Scientist: What surface does the binder cover on MobC, the plasmid mobilization relaxosome protein from Porcincola intestinalis?

The target sequence is MIDTGIGNSEEKEKMAQAKDRNRTIRFTVRVNDQEAKWLREAAWREKRSIADFIRNRAISGDLPRIPVEVSELMKQLNYEVNRIGVNINQLVRSYHINGYQTSAEKRRLEEDLKEIRSLHVKICSRLTEMADGNHKTTAP

The starting binder, a 63-residue minibinder, is MSEKTRQQLLTNAAKMDSNAKAFANLAKSLEDDGADPKTVQTYRELKEEAETIKQMFEDVAAM

Structure prediction before any mutation:
Amino acid sequence: MIDTGIGNSEEKEKMAQAKDRNRTIRFTVRVNDQEAKWLREAAWREKRSIADFIRNRAISGDLPRIPVEVSELMKQLNYEVNRIGVNINQLVRSYHINGYQTSAEKRRLEEDLKEIRSLHVKICSRLTEMADGNHKTTAP
Amino acid sequence: MSEKTRQQLLTNAAKMDSNAKAFANLAKSLEDDGADPKTVQTYRELKEEAETIKQMFEDVAAM
């Protein structure tokens, strides 16, 4: 019988529950009519209450406005940085025990660094595209 | 860029710094053991690549 890679349903539920803490503290902010209209429309577009929209933007920053592609590239980068660290440690331990290293191990580390560099370039490119799309009117 | 993304880049930079040190130590051990100079030089180059990647992460995080 194969060990299943079943997702951890209990952790998902715990994370969801951790986000549903009691909110007992109130801040008051005055807005003008234009600001109110903007907030209502922005929250509506994201299918959030005004309170949820404000909390999301002020506390979470760019979430969920980070494009899915950038988020996925960051996950891949984190994985590759961790993987090369594990591979280096395994090589170092093997060398101390056995007294040699192989060309295959060396090639794998070279490929790992190349992949990390490639992912970084992609992330930078996407972040630049987001900045160009979000900033600065030049009117008038 | 979110503060979470910035902190992830800085964490990865620290890991790349540790990796660069591991490459340097391995290159030193290989050299002391009389390994092929081309192999020693390859690990020194990997150390430099890891340092370059560390700096790239720090540069973006500083934006």
């Amino acid at each position: 019988m194969i060990d299943t890679g079943i997702g951890n349903s209990e952790e998902k539920e715990k994370m969801a529950q951790a986000k549903d803490r009691n909110r007992t503290i109130r801040f008051t902010v005055r807005v003008n009519d234009q600001e109110a209209k903007w907030l209502r429309e922005a929250a509506w577009r994201e299918k959030r209450s005004i309170a949820d929209f404000i909390r999301n933007r002020a506390i979470s920053g760019d979430l969920p406005r980070i494009p899915v592609e950038v988020s996925e590239l960051m996950k891949q980068l984190n994985y590759e940085v961790n993987r090369i660290g594990v591979n280096i440690n395994q090589l170092v331990r093997s060398y101390h025990i056995n007294g040699y290293q192989t060309s295959a191990e060396k090639r794998r580390l070279e490929e790992d660094l190349k992949e990390i560099r490639s992912l970084h370039v992609k992330i930078c490119s996407r972040l630049t595209e987001m900045a160009d799309g979000n900033h600065k009117t030049t009117a008038p | 860029m979110s503060e979470k993304t910035r902190q992830q880049l800085l964490t990865n930079a620290a890991k790349m710094d540790s990796n660069a040190k591991a490459f340097a130590n391995l290159a030193k051990s290989l050299e002391d053991d009389g390994a092929d100079p081309k192999t020693v030089q390859t690990y020194r180059e990997l150390k430099e690549e890891a340092e370059t990647i560390k700096q790239m992460f720090e540069d973006v995080a500083a934006m």

Colleague: Its two helices lie along a largely hydrophobic strip with polar edges, formed by target helices running roughly from Met74 to Tyr95 and from Leu109 to Leu127. All structures and outcomes here are computed, not measured.

Scientist: What does the candidate L30Y/L46F do?

Colleague: It is expected to reduce affinity. Binder Tyr30 keeps leucine's contact with target Tyr95, reaches Tyr100 and hydrogen-bonds to Gln101. Binder Phe46 adds target Lys106 and Leu109 to Glu110 and Leu113. These gains don't explain the decline.

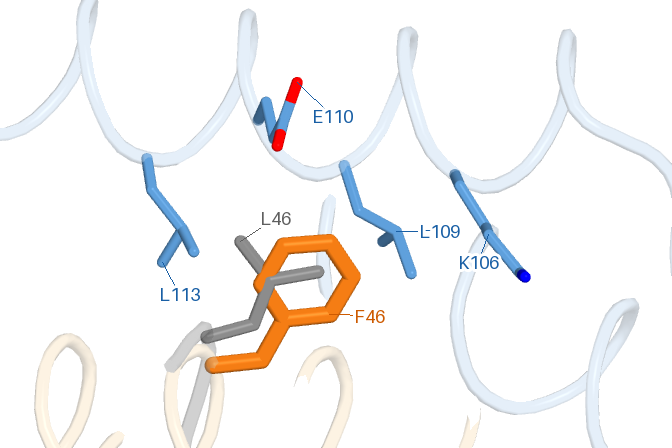
L46F beside target Lys106, Leu109, Glu110 and Leu113, with the old side chain gray, the new one orange and target residues blue. Only one of the repeated predictions is pictured each time, with dashes for its possible hydrogen bonds; the discussion ignores those that don't recur across predictions.

Scientist: And A22I/E49Y?

Colleague: Predicted binding is much weaker, and the binder can't be placed reliably. Its Ala22 grazed target Ile88, while its Glu49 touched Leu113 and formed a salt bridge with Arg117. Lost charge pairing or added bulk could be responsible.

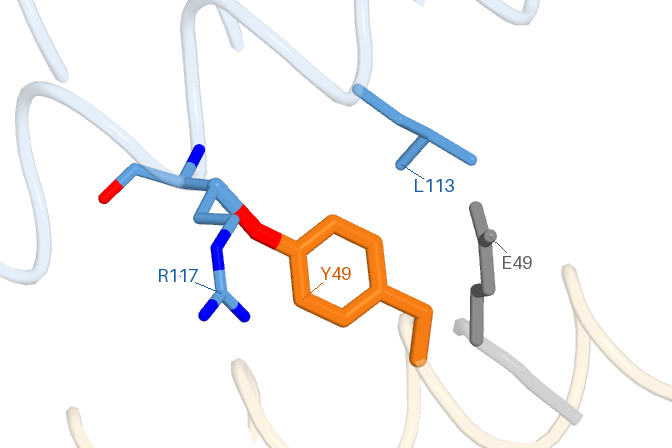
E49Y with target Leu113 and Arg117.

Scientist: What about L9I, in the first helix?

Colleague: The predicted effect is negative. Binder Ile9 meets target Met74 as leucine did, but binder Thr5 loses that contact. Isoleucine branches closer to the backbone, which may unsettle the local fit.

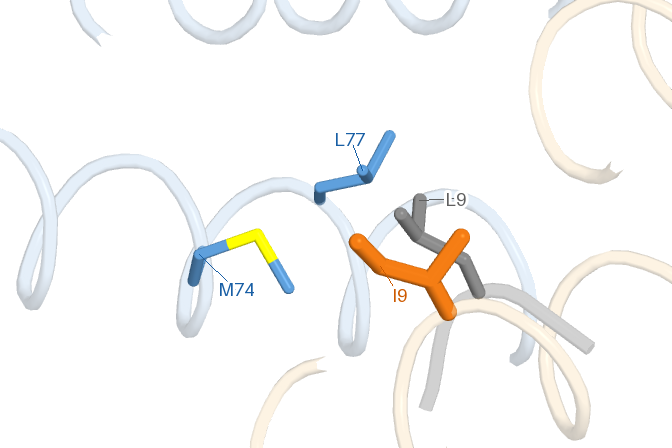
L9I with target Met74 and Leu77.

Scientist: How does M1R/V60I fare?

Colleague: The modelled interface deteriorates. Binder Met1 brushed target Leu127, whereas arginine finds no lasting partner. Binder Val60 rested on target His120, but isoleucine only skims it and its neighbours. The binder's Thr5 and Gln8 also leave Met74, and its Phe57 leaves His120, suggesting a looser fit at this end.

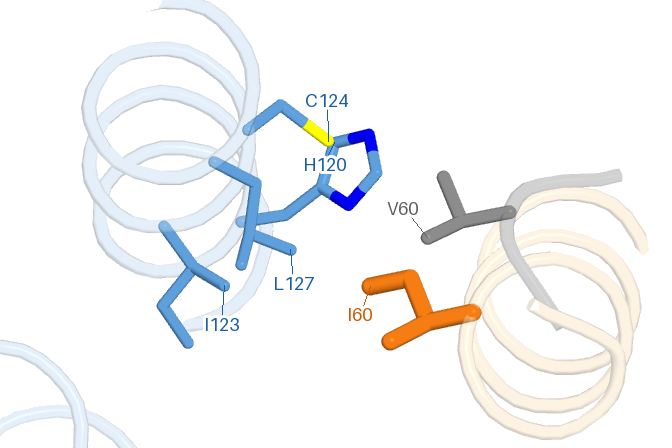
V60I with target His120, Ile123, Cys124 and Leu127.

Scientist: What happens with A22W/F23W?

Colleague: That is expected to hurt badly, and no trustworthy pose emerges. Binder Phe23 lay against target Ile88 and Leu109, with Ala22 beside it. Adjacent tryptophans may be too bulky there.

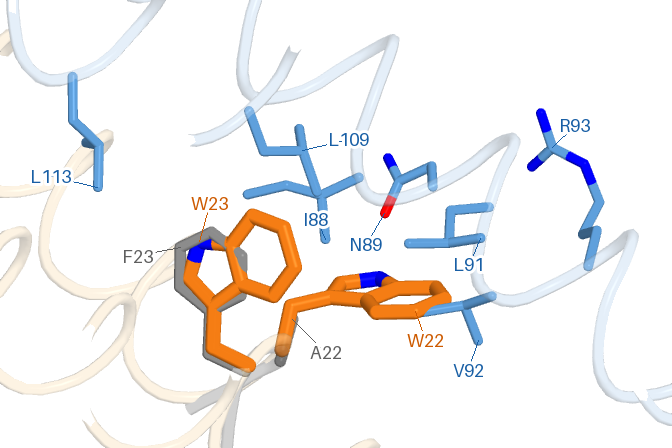
A22W/F23W laid onto the earlier pose, with target residues including Ile88, Leu91, Val92 and Leu109.

Scientist: And M63Q, at the binder's tip?

Colleague: It is expected to enhance affinity, so this becomes the current lead. Neither side chain holds a steady target contact, leaving the gain unexplained by contacts. A polar residue may simply suit an exposed end.

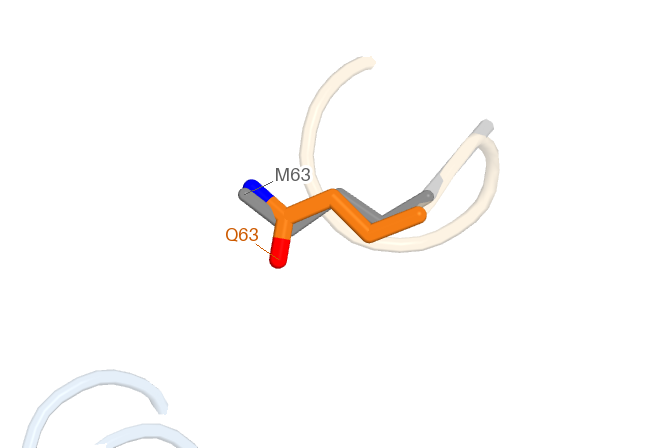
M63Q, with no target residue close enough to draw.

Scientist: With Gln63 in place, what does F23L/F57Y do?

Colleague: Predicted binding is far weaker. Binder Leu23 keeps target Ile88 but loses Leu109. Binder Tyr57 retains phenylalanine's partners, target Leu77, Val81 and His120, yet the binder's Thr5, Ile53 and Val60 lose contacts. A hydroxyl may sit poorly in that mostly nonpolar patch, though either mutation could be responsible.

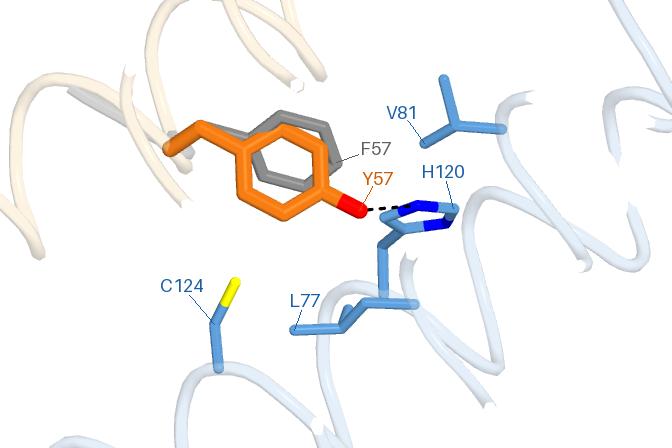
F57Y with target Leu77, Val81, His120 and Cys124, the old binder laid onto the new pose.

Scientist: How about Y43E/F57W?

Colleague: The modelled interface deteriorates sharply. Binder Glu43 keeps tyrosine's hydrogen bond to target Gln101 but gives up its packing against Leu91, Gln101 and Lys106. Binder Trp57 adds target Ile116 and a hydrogen bond to His120. The first helix gains contacts while the second loses others, so the larger ring may displace its neighbours.

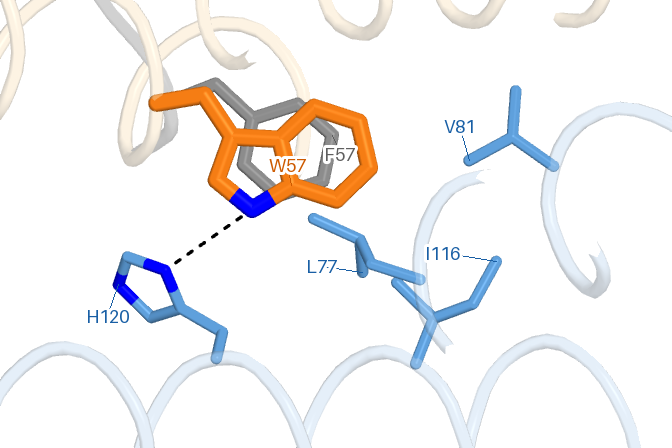
F57W with target Leu77, Val81, Ile116 and His120.

Scientist: And F57S alone?

Colleague: Predicted binding is about the same, and the current lead stays. Serine trades the ring's packing for a hydrogen bond to target His120. Binder Phe23 gains target Leu113 and binder Ile53 gains Arg117, which may compensate. The ring appears dispensable.

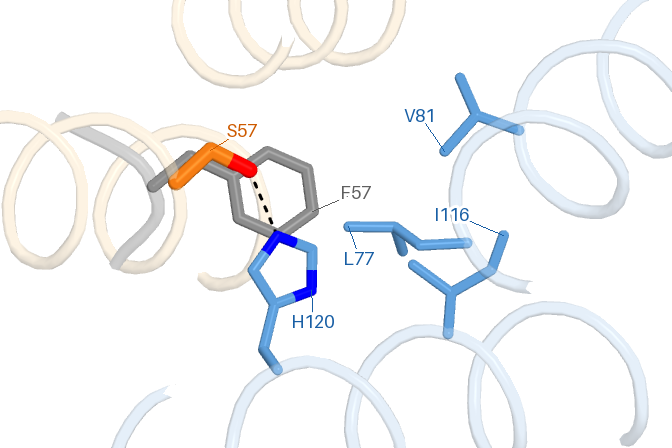
F57S with target Leu77, Val81, Ile116 and His120.

Scientist: What comes of L30A/E49L?

Colleague: The predicted effect is strongly negative. Binder Ala30 hardly reaches target Tyr95, which leucine covered. Binder Leu49 touches target Leu113 and Arg117 but cannot form glutamate's salt bridge. Either loss could matter.

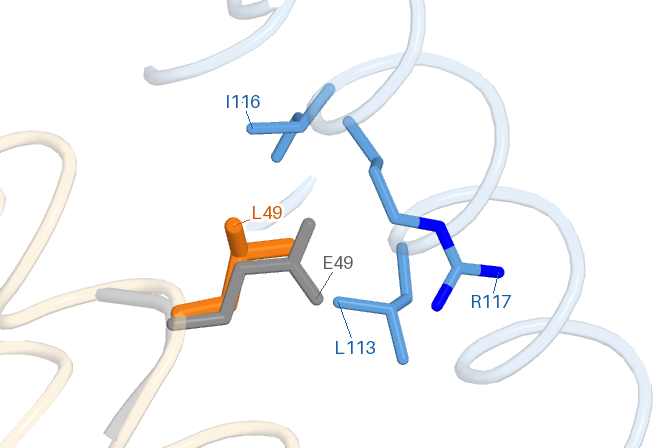
E49L with target Leu113, Ile116 and Arg117, the old binder laid onto the new pose.

Scientist: And M1F/F57W?

Colleague: It is expected to reduce affinity greatly. Binder Phe1 only brushes target Leu127, where the current lead's methionine rests. Trp57 again adds target Ile116 and bonds to His120, while binder Ile53 loses Leu113 and Val60 loses His120. Crowding is plausible, but Trp57 has not appeared alone.

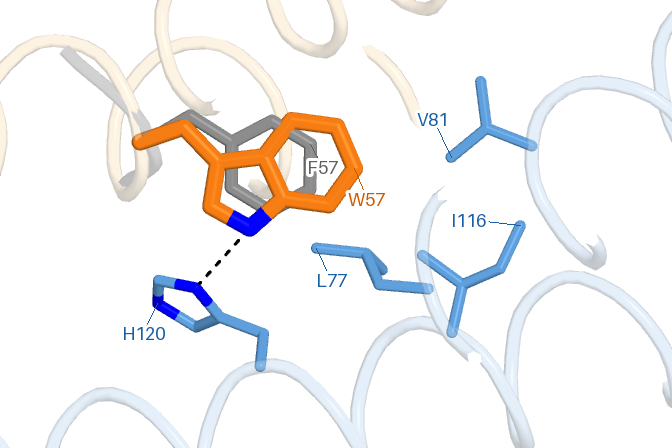
F57W with target Leu77, Val81, Ile116 and His120, the old binder laid onto the new pose.

Scientist: What about M56F, in the second helix?

Colleague: That is expected to hurt considerably. Binder Met56 lay against target Arg117 and His120, and phenylalanine keeps only the histidine. Binder Ile53 and Val60 lose contacts too. A rigid ring probably cannot follow this surface as flexible methionine does.

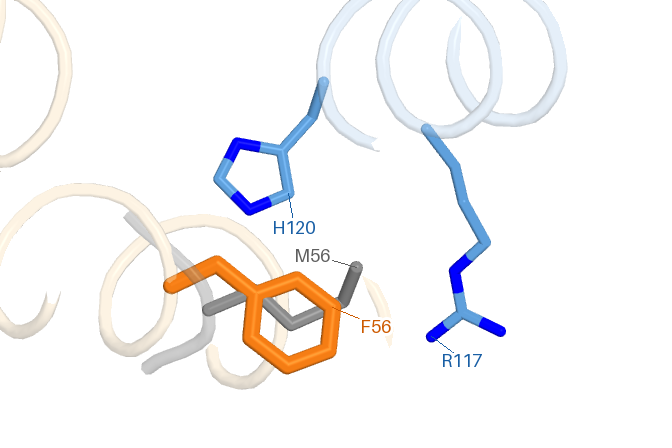
M56F with target Arg117 and His120.

Scientist: How does K15I/V60S do?

Colleague: Predicted binding is weaker. Binder Ile15 keeps target Val81 but loses lysine's hydrogen bond to Asn82. Binder Ser60 swaps valine's packing on target His120 for a hydrogen bond. Contacts with Met74, Ile88 and Tyr95 also drop away, so the first helix may be less well seated.

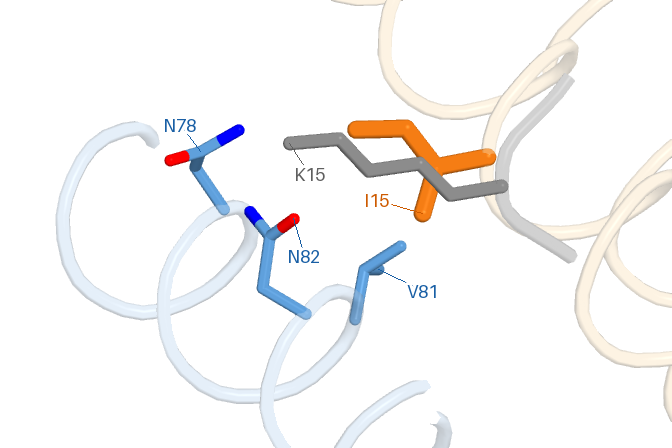
K15I with target Asn78, Val81 and Asn82.

Scientist: And Q8W/Y43F?

Colleague: The predicted effect is neutral, so neither is kept. The binder adopts a different pose, with Trp8 meeting target Val70 and Met130 where glutamine met Met74. Its Phe43, lacking tyrosine's hydroxyl, leaves the Gln101 region for target Ile84, Ile88 and Leu113.

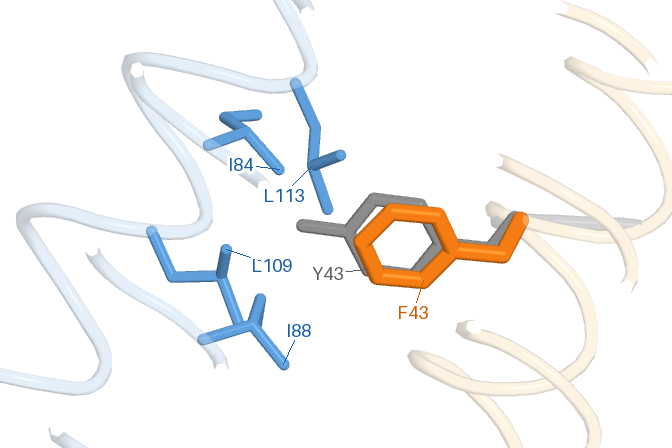
Y43F with target Ile84, Ile88, Leu109 and Leu113, the old binder laid onto the new pose.

Scientist: What does F23Y/Y43L do?

Colleague: The modelled interface improves, making this the current lead. The pose shifts: binder Tyr23 keeps target Ile88, exchanges Leu109 for Ile116 and His120, and hydrogen-bonds to that histidine. Binder Leu43 leaves Leu91, Gln101 and Lys106 for target Leu113. The first helix also gains contacts with Ile84 and Tyr95. The pair may seat the binder better on the hydrophobic strip, but neither earns the credit alone.

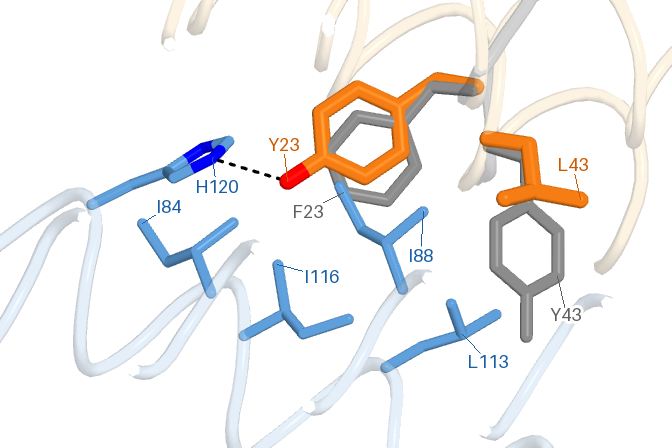
F23Y/Y43L with target Ile84, Ile88, Leu113, Ile116 and His120, the old binder laid onto the new pose.

Scientist: And Y23I on that background?

Colleague: Predicted binding is essentially unchanged, so Tyr23 stays. Isoleucine keeps target Ile88 but loses Ile116 and His120, while binder Asn19 gains Ile84. Tyrosine's hydrogen bond therefore seems unnecessary in this pose.

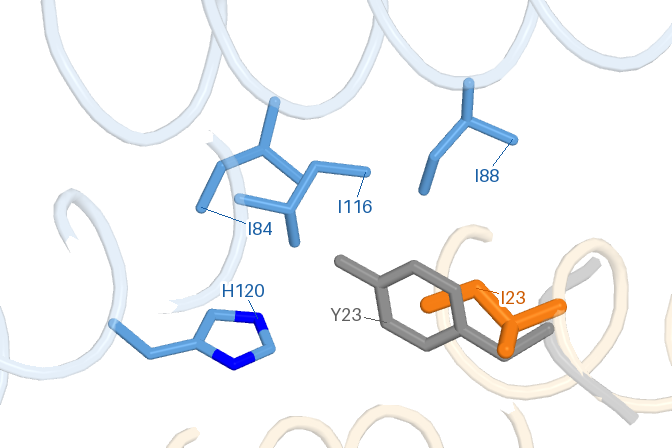
Y23I with target Ile84, Ile88, Ile116 and His120.

Scientist: Which design is best overall?

Colleague: The one carrying F23Y/Y43L/M63Q, with a confidently modelled interface and predicted binding far stronger than the start's. In its shifted pose, Gln63 hydrogen-bonds to target Asn134.

Its sequence is MSEKTRQQLLTNAAKMDSNAKAYANLAKSLEDDGADPKTVQTLRELKEEAETIKQMFEDVAAQ

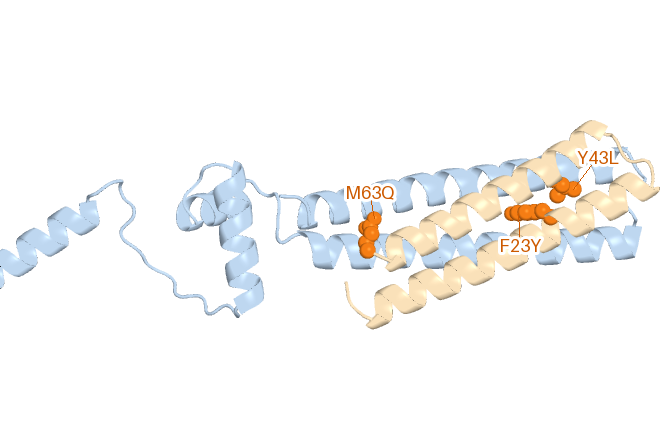
The final complex, with the target pale blue, the binder pale orange and side chains that differ from the start as orange spheres.

Scientist: So what does this target want from a binder?

Colleague: The predictions favor moderately sized nonpolar side chains along the strip: binder Leu9 on target Met74, Met16 on Val81 and Ile84, Leu26 and Leu30 on Tyr95, Leu43 on Leu113, and flexible Met56 on Cys124 and Leu127. Position 23 covers target Ile88 with either tyrosine or isoleucine, and position 57 accepted serine as well as phenylalanine in the earlier pose.

They also favor glutamine at 63 and keeping polar partners at the edges, with binder Lys15 facing target Asn82 and Glu49 facing Arg117, though those two were only replaced in pairs. Avoid isoleucine at 9 and phenylalanine at 56, and be wary of extra bulk at 22 or 57. Added contacts alone are a poor guide to predicted affinity here.